The target was a secreted protein from Rhodobacterales, or possibly one domain of it.

Target sequence: MPQFHRTAAAFLAAATIAAASPAIGFAGELAEGDQVIELQEWRQMTEGRTVHYSLAGRHWGREYFHADRDSATFVSADGDCVTAPWVYADGVFCFSYTGMDCFRHVRRGDMLLALPLGDGAEQVIERITTEPLSCEPPLSS

Starting nanobody, numbered sequentially along the chain: DVQLVESGGGLVQPGGSLRLSCAASESIPSDTVMAWYRQGPGEQRELVAVIKSPDIAMYADSVKGRFTISRDNAKNMVYLLMSNLRPEDTAVYYCNRFRYTPWGQGTQVTVSS

The two are predicted to dock like this:
């Protein structure tokens, strides 16, 4: 409100700060130039492999995509583990972990991102590795 | 163009039940993900439930344990059985293929104490 009485400088500042608002009901909105990763490409990247996620620069969790069925195993940074089926349509993947969690996967420049459709922050895909995950603890001697 | 027509809405007391129906004008491939959405007064349209097969159905947290999505591919029908209804479930409910447009007319559900 204090800039309301300023003339051209206030208008220029408001114009240059006016960024695109996120779409209604979506956090981690698509940005201009985002390339949505569709089902075939996502399977080529992730089948039989583990995706490593960070959130705000910190390890968030790991997600193994099973090669023989449309399911994934997610292990959080805290060690919570869940295996659930997923479905896909038109650029959106939904997982039935604790509820229904839906994401777009995008290329943004050199980054790979998981953008949630509901509340939540975008997650960075840091790397994809070949070691599988299981919610069964390993046997100990 | 597959036409989808929602029906079964109405006025119901809290704690009541309703079954919504979605009739498709022609067969929908059995592996097509079908969905129910809702839009309450002054709210954004939100995803309520999706179904791919009898064993793969998913629900928004707000309705999990109270709503059941099902489909009958032989009859070109999708259903939403709503139990233990609450005032916040008041909305126009829409059926569609997951992620498709355009929207049908929907069916109004009103839960009034």
């Amino acid at each position: 409100m204090p800039q309301f009485h300023r003339t051209a400088a206030a208008f220029l500042a408001a114009a240059t700060i006016a960024a695109a608002s996120p779409a209604i009901g979506f956090a981690g909105e698509l940005a201009e130039g985002d390339q949505v990763i569709e089902l075939q490409e996502w399977r080529q990247m992730t089948e039989g492999r583990t995706v490593h996620y960070s959130l705000a620069g910190r390890h968030w969790g790991r997600e193994y995509f099973h090669a023989d069925r449309d399911s994934a195993t997610f292990v959080s940074a805290d060690g919570d583990c869940v295996t659930a089926p997923w479905v896909y349509a038109d650029g959106v993947f939904c997982f039935s972990y604790t509820g229904m969690d839906c994401f777009r996967h995008v290329r943004r420049g050199d980054m790979l991102l998981a953008l949630p459709l509901g509340d939540g922050a975008e997650q960075v895909i840091e790397r994809i590795t070949t070691e599988p995950l299981s919610c069964e603890p390993p046997l100990s001697s | 163009d597959v036409q989808l027509v929602e029906s079964g809405g109405g006025l119901v007391q809290p704690g009541g039940s309703l079954r919504l129906s979605c009739a498709a004008s022609e067969s929908i491939p059995s592996d097509t993900v079908m969905a129910w959405y809702r839009q309450g007064p002054g709210e954004q349209r939100e995803l309520v439930a999706v179904i791919k097969s009898p064993d793969i159905a998913m629900y928004a947290d707000s309705v999990k344990g109270r709503f059941t999505i099902s489909r009958d591919n032989a009859k070109n029908m999708v259903y939403l059985l709503m139990s233990n209804l609450r005032p916040e479930d008041t909305a126009v409910y829409y059926c569609n293929r997951f992620r498709y447009t355009p929207w049908g007319q929907g069916t109004q559900v009103t839960v009034s104490s």

Every structure and change in binding described here came from prediction, and none was measured.

## Mutant 1: position 58

When introduced into this binder, M to F at position 58 greatly impaired predicted binding. In CDR2, M58 had nestled against the target's W86, V87, C94, F95, S96 and M100. The mutant could not be placed reliably, but a rigid ring may have fitted this patch less well than flexible methionine.

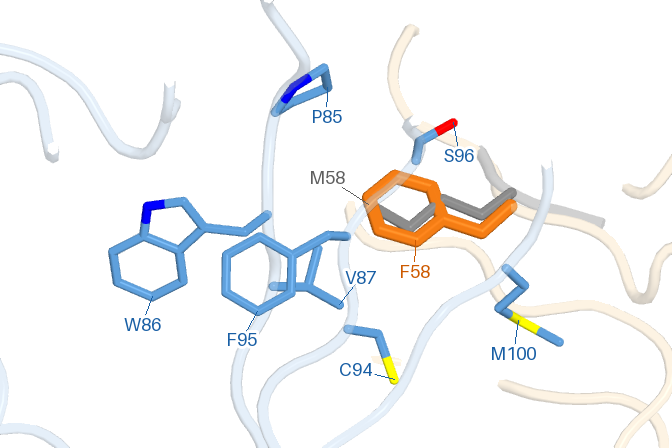
M to F at position 58 near target W86, V87, C94 and M100, with the old side chain gray, the new one orange and target residues blue. Throughout, dashed lines are the polar contacts of just the one model drawn; only those that persist from model to model count as bonds in the text.

## Mutant 2: position 98

The verdict on F to I at position 98 was sharply reduced predicted binding. The parent's CDR3 ring lay against target A89, V92 and C94. The mutant's placement was uncertain, though a shorter, branched side chain probably could not cover that surface.

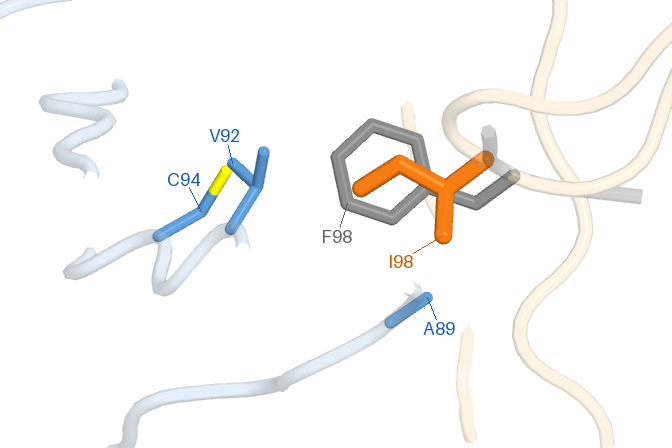
F to I at position 98, overlaid on the parent's pose, with target A89, V92 and C94.

## Mutant 3: position 98

Introduced into the binder, F to L at position 98 gave a predicted affinity that was badly compromised. Again no dependable complex emerged. Leucine is hydrophobic too, so the patch around target V92 seemed to need the ring's shape as well.

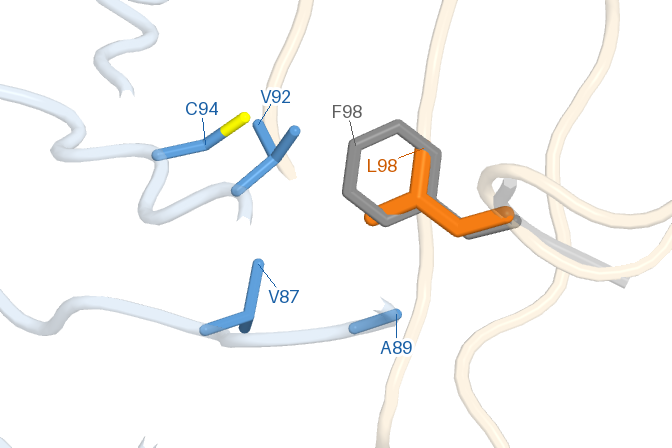
F to L at position 98, overlaid on the parent's pose, with target V87, A89, V92 and C94.

## Mutant 4: position 98

Once the binder acquired F to Y at position 98, the complex was expected to be far less stable. Its geometry was unresolved, but tyrosine adds only a hydroxyl, which may have found neither room nor a partner in this nonpolar spot.

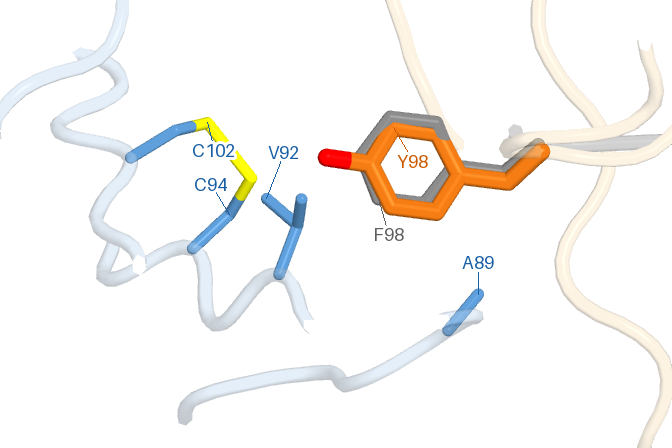
F to Y at position 98, overlaid on the parent's pose, with target A89, V92, C94 and C102.

## Mutant 5: position 52

The modelled interface after K to D at position 52 was much less stable. In CDR2, K52 had formed a salt bridge with target D70 and leaned on V87. No trustworthy structure resulted, but aspartate would presumably repel D70 and lack the reach for V87.

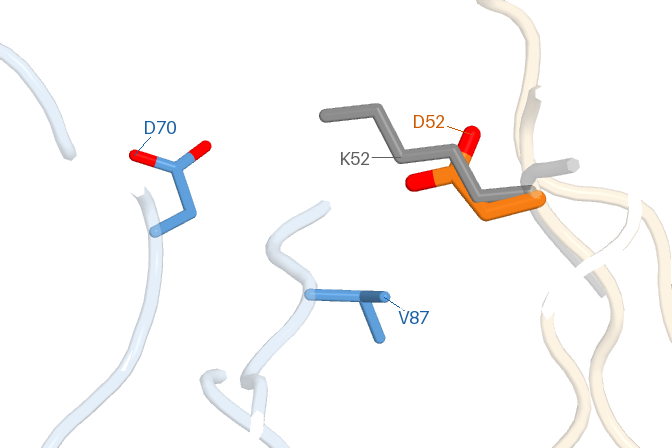
K to D at position 52, overlaid on the parent's pose, with target D70 and V87.

## Mutant 6: position 99

The sequence containing R to D at position 99 was predicted to bind more loosely. In CDR3, R99 had touched target A89, D90 and V92, pairing with D90 while sitting near the like-charged R104. The mutant's position remained unclear, though an acid beside D90 was probably unwelcome.

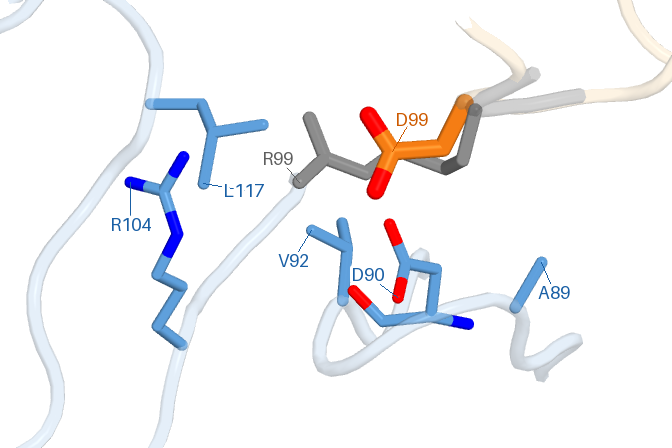
R to D at position 99, overlaid on the parent's pose, with target A89, D90, V92 and R104.

## Mutant 7: position 100

When introduced into this binder, Y to D at position 100 improved predicted binding. Neither side chain at this CDR3 position touched the target consistently, so the contacts did not explain the gain. This mutant became the parent.

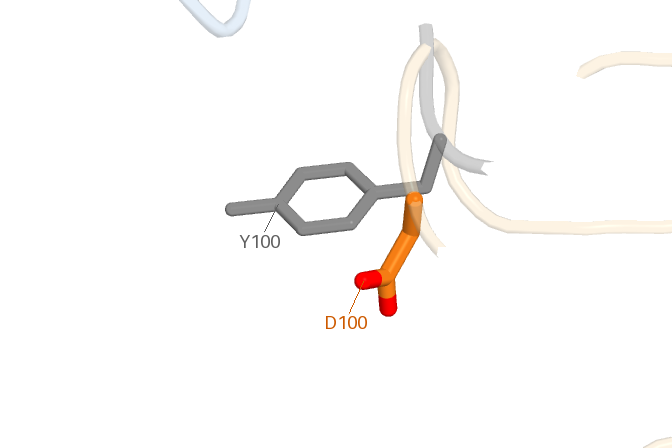
Y to D at position 100, with no target residue near enough to be drawn.

## Mutant 8: position 58

The verdict on M to F at position 58, now in the new parent, was greatly reduced predicted binding. This time the ring could be placed, meeting all of methionine's partners plus target P85. Touching more residues evidently did not mean fitting them better.

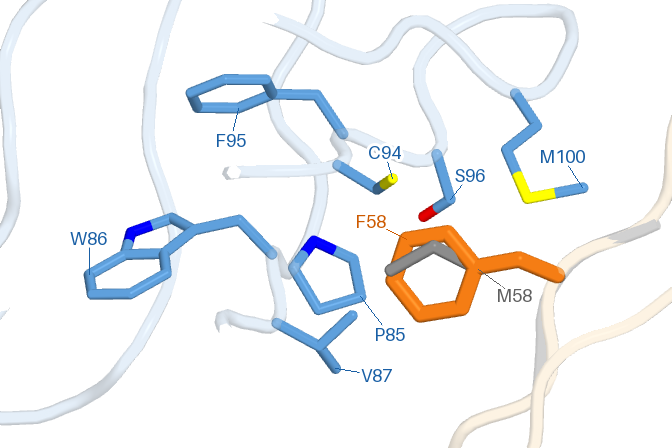
M to F at position 58, with target P85, W86, V87, C94, F95, S96 and M100.

## Mutant 9: position 99

Introduced into the binder, R to P at position 99 gave an improved predicted affinity. Proline stayed against target A89, D90 and V92, giving up both the salt bridge and the closeness to R104. It may have stiffened CDR3 in a useful shape.

The binder also moved. Its V33 switched from target V87 to A89, its F98 gained contact with V92, and its D100 approached the like-charged D90. Binder I56 and M58 left target P85 and F95, respectively. This mutant became the parent.

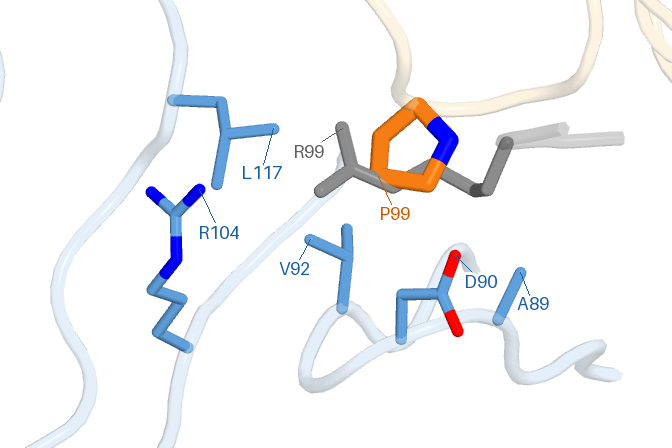
R to P at position 99, with target A89, D90, V92 and R104.

## Mutant 10: position 99

Once the binder acquired P to S at position 99, the complex was expected to be far less stable. The binder shifted, and serine only grazed target A89 and D90, losing V92. It probably lacked both proline's nonpolar surface and its rigidity.

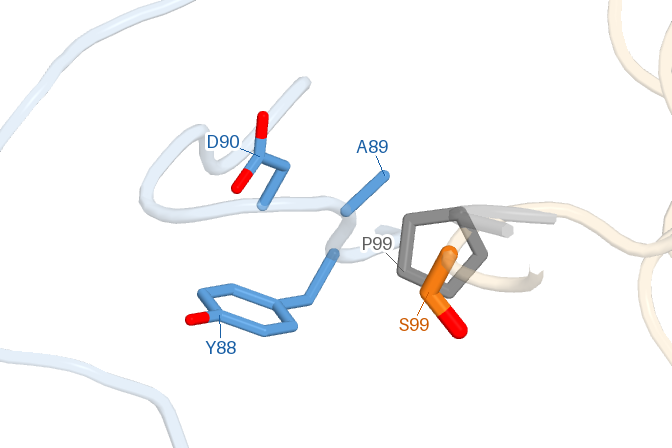
P to S at position 99, with the parent overlaid on the new pose, near target Y88, A89 and D90.

## Mutant 11: position 59

The modelled interface after Y to T at position 59 was about as stable as before. This CDR2 residue kept its backbone hydrogen bond to the backbone of target M100, which needed no particular ring. Binder M58 and K64 gained contact with target F95 and T98, respectively, without clear benefit, and the parent was retained.

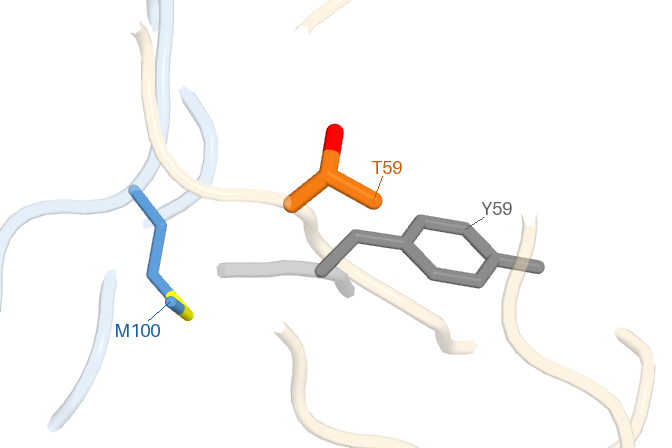
Y to T at position 59, with target M100.

## Mutant 12: position 98

The sequence containing F to W at position 98 was predicted to bind much more loosely. Tryptophan spread beyond target V92 and C94 to V87, Y88 and A89, but its bulk seemed to displace the binder. Binder V33 lost target A89, and binder K52 neared the like-charged target R43.

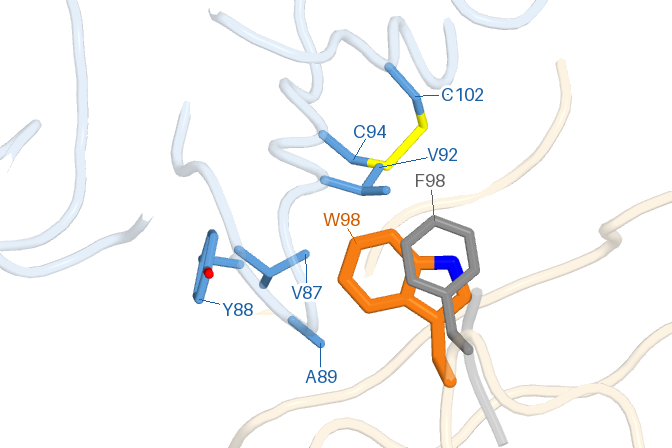
F to W at position 98, with target V87, Y88, A89, V92 and C94.

## Mutant 13: position 59

When introduced into this binder, Y to F at position 59 had little effect on predicted binding. The backbone bond to target M100 survived, again suggesting that the side chain mattered little. The parent stayed.

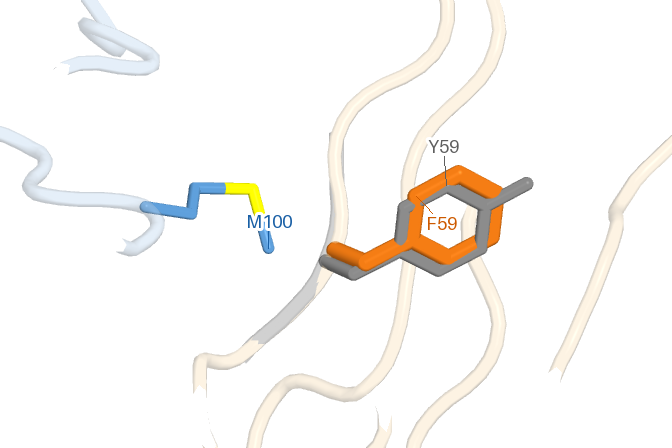
Y to F at position 59, with target M100.

## Mutant 14: position 99

The verdict on P to L at position 99 was reduced predicted binding. Leucine still touched target A89, D90 and V92, but the binder slid, with its V33 returning to target V87, I56 to P85 and M58 to F95. Hydrophobic contact alone apparently could not substitute for proline's shape.

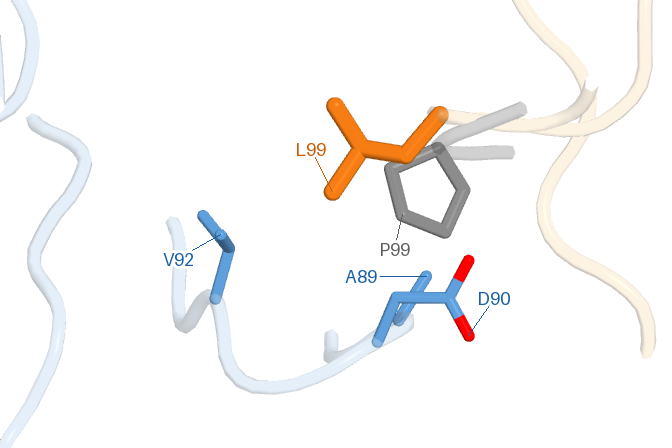
P to L at position 99, with target A89, D90 and V92.

## Mutant 15: position 99

Introduced into the binder, P to F at position 99 gave a severely compromised predicted affinity. The ring left target A89 and D90 and lay against F26, V92 and L117. The binder shifted, its V33 again trading target A89 for V87. Phenylalanine was probably too bulky for proline's place.

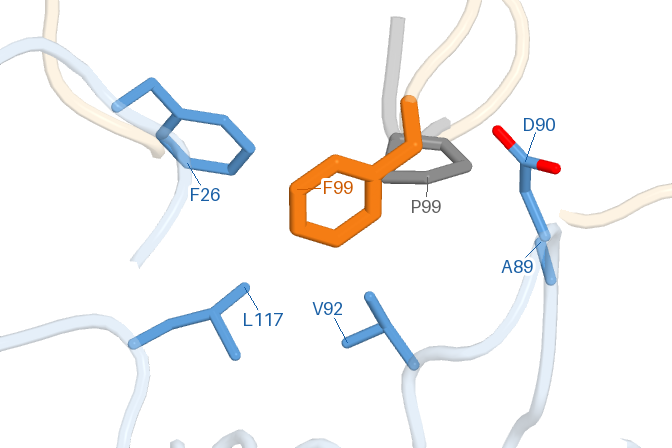
P to F at position 99, with target F26, A89, D90, V92 and L117.

## Mutant 16: position 50

Once the binder acquired V to I at position 50, the complex was expected to be more stable. In CDR2, valine had touched only target M100, while isoleucine also reached C94 as the binder resettled. The extra carbon probably filled a small hydrophobic gap. This mutant became the parent.

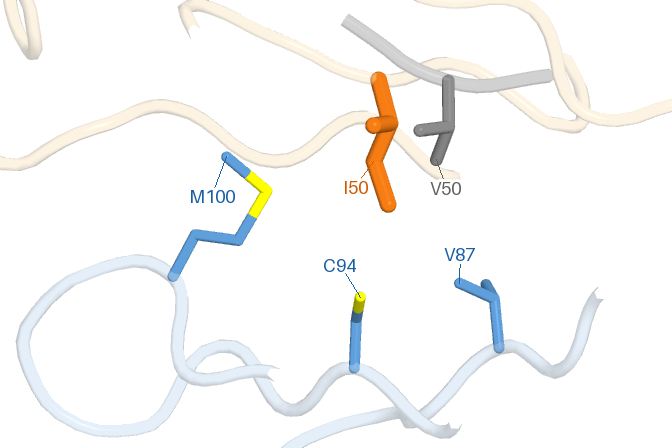
V to I at position 50, with target V87, C94 and M100.

## Mutant 17: position 98

The modelled interface after F to W at position 98, in this parent, was less stable. Tryptophan kept target A89, V92 and C94 and added V87 and Y88, but lost L117. As the binder moved, its V33 left target A89 and its Y59 lost the backbone bond to target M100. The larger ring again seemed to unseat other contacts.

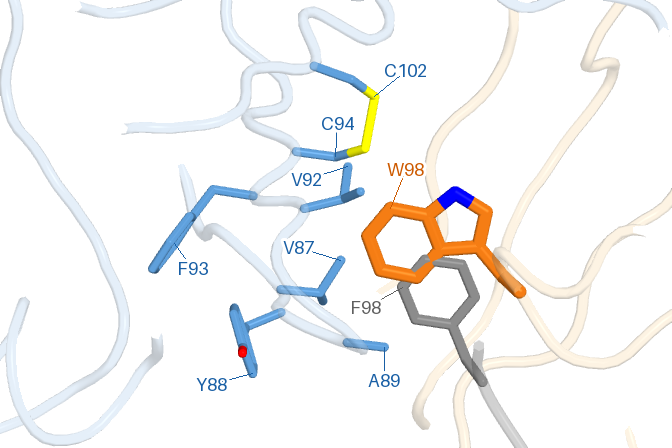
F to W at position 98, with target V87, Y88, A89, V92 and C94.

## What the predictions favored

The best design was mutant 16, which combined Y to D at position 100, R to P at position 99 and V to I at position 50. Its interface was confidently modelled, and its predicted binding was far better than that of the starting nanobody.

Final sequence: DVQLVESGGGLVQPGGSLRLSCAASESIPSDTVMAWYRQGPGEQRELVAIIKSPDIAMYADSVKGRFTISRDNAKNMVYLLMSNLRPEDTAVYYCNRFPDTPWGQGTQVTVSS

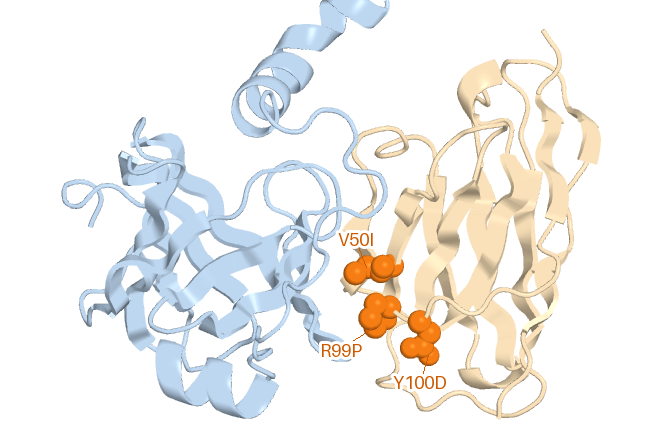
The whole final complex, with the target pale blue, the binder pale orange and the changed side chains as orange spheres.

The predictions favored closely fitted nonpolar side chains against the target's strands and neighboring loops. That meant flexible methionine at binder position 58 across target W86, V87 and C94 to S96, isoleucine at 50 against C94 and M100, and phenylalanine at 98 against A89, V92, C94 and L117. Compact proline at 99 suited the turn at target A89 and D90, even at the cost of a salt bridge.

Around this core, binder V33 met target A89, L47 met M100, and K52 rested on V87, no longer paired with D70. Binder Y59 bonded backbone to backbone with target M100 and tolerated threonine or phenylalanine, while binder K64 bonded to the backbone of target T98. Aspartate was preferred to tyrosine at binder position 100, for reasons that stayed unclear.

The predictions argued against phenylalanine at binder position 58, aspartate at 52, every replacement tried at 98, and aspartate, serine, leucine or phenylalanine at 99. Larger rings often touched more of this target, yet they consistently lowered predicted binding.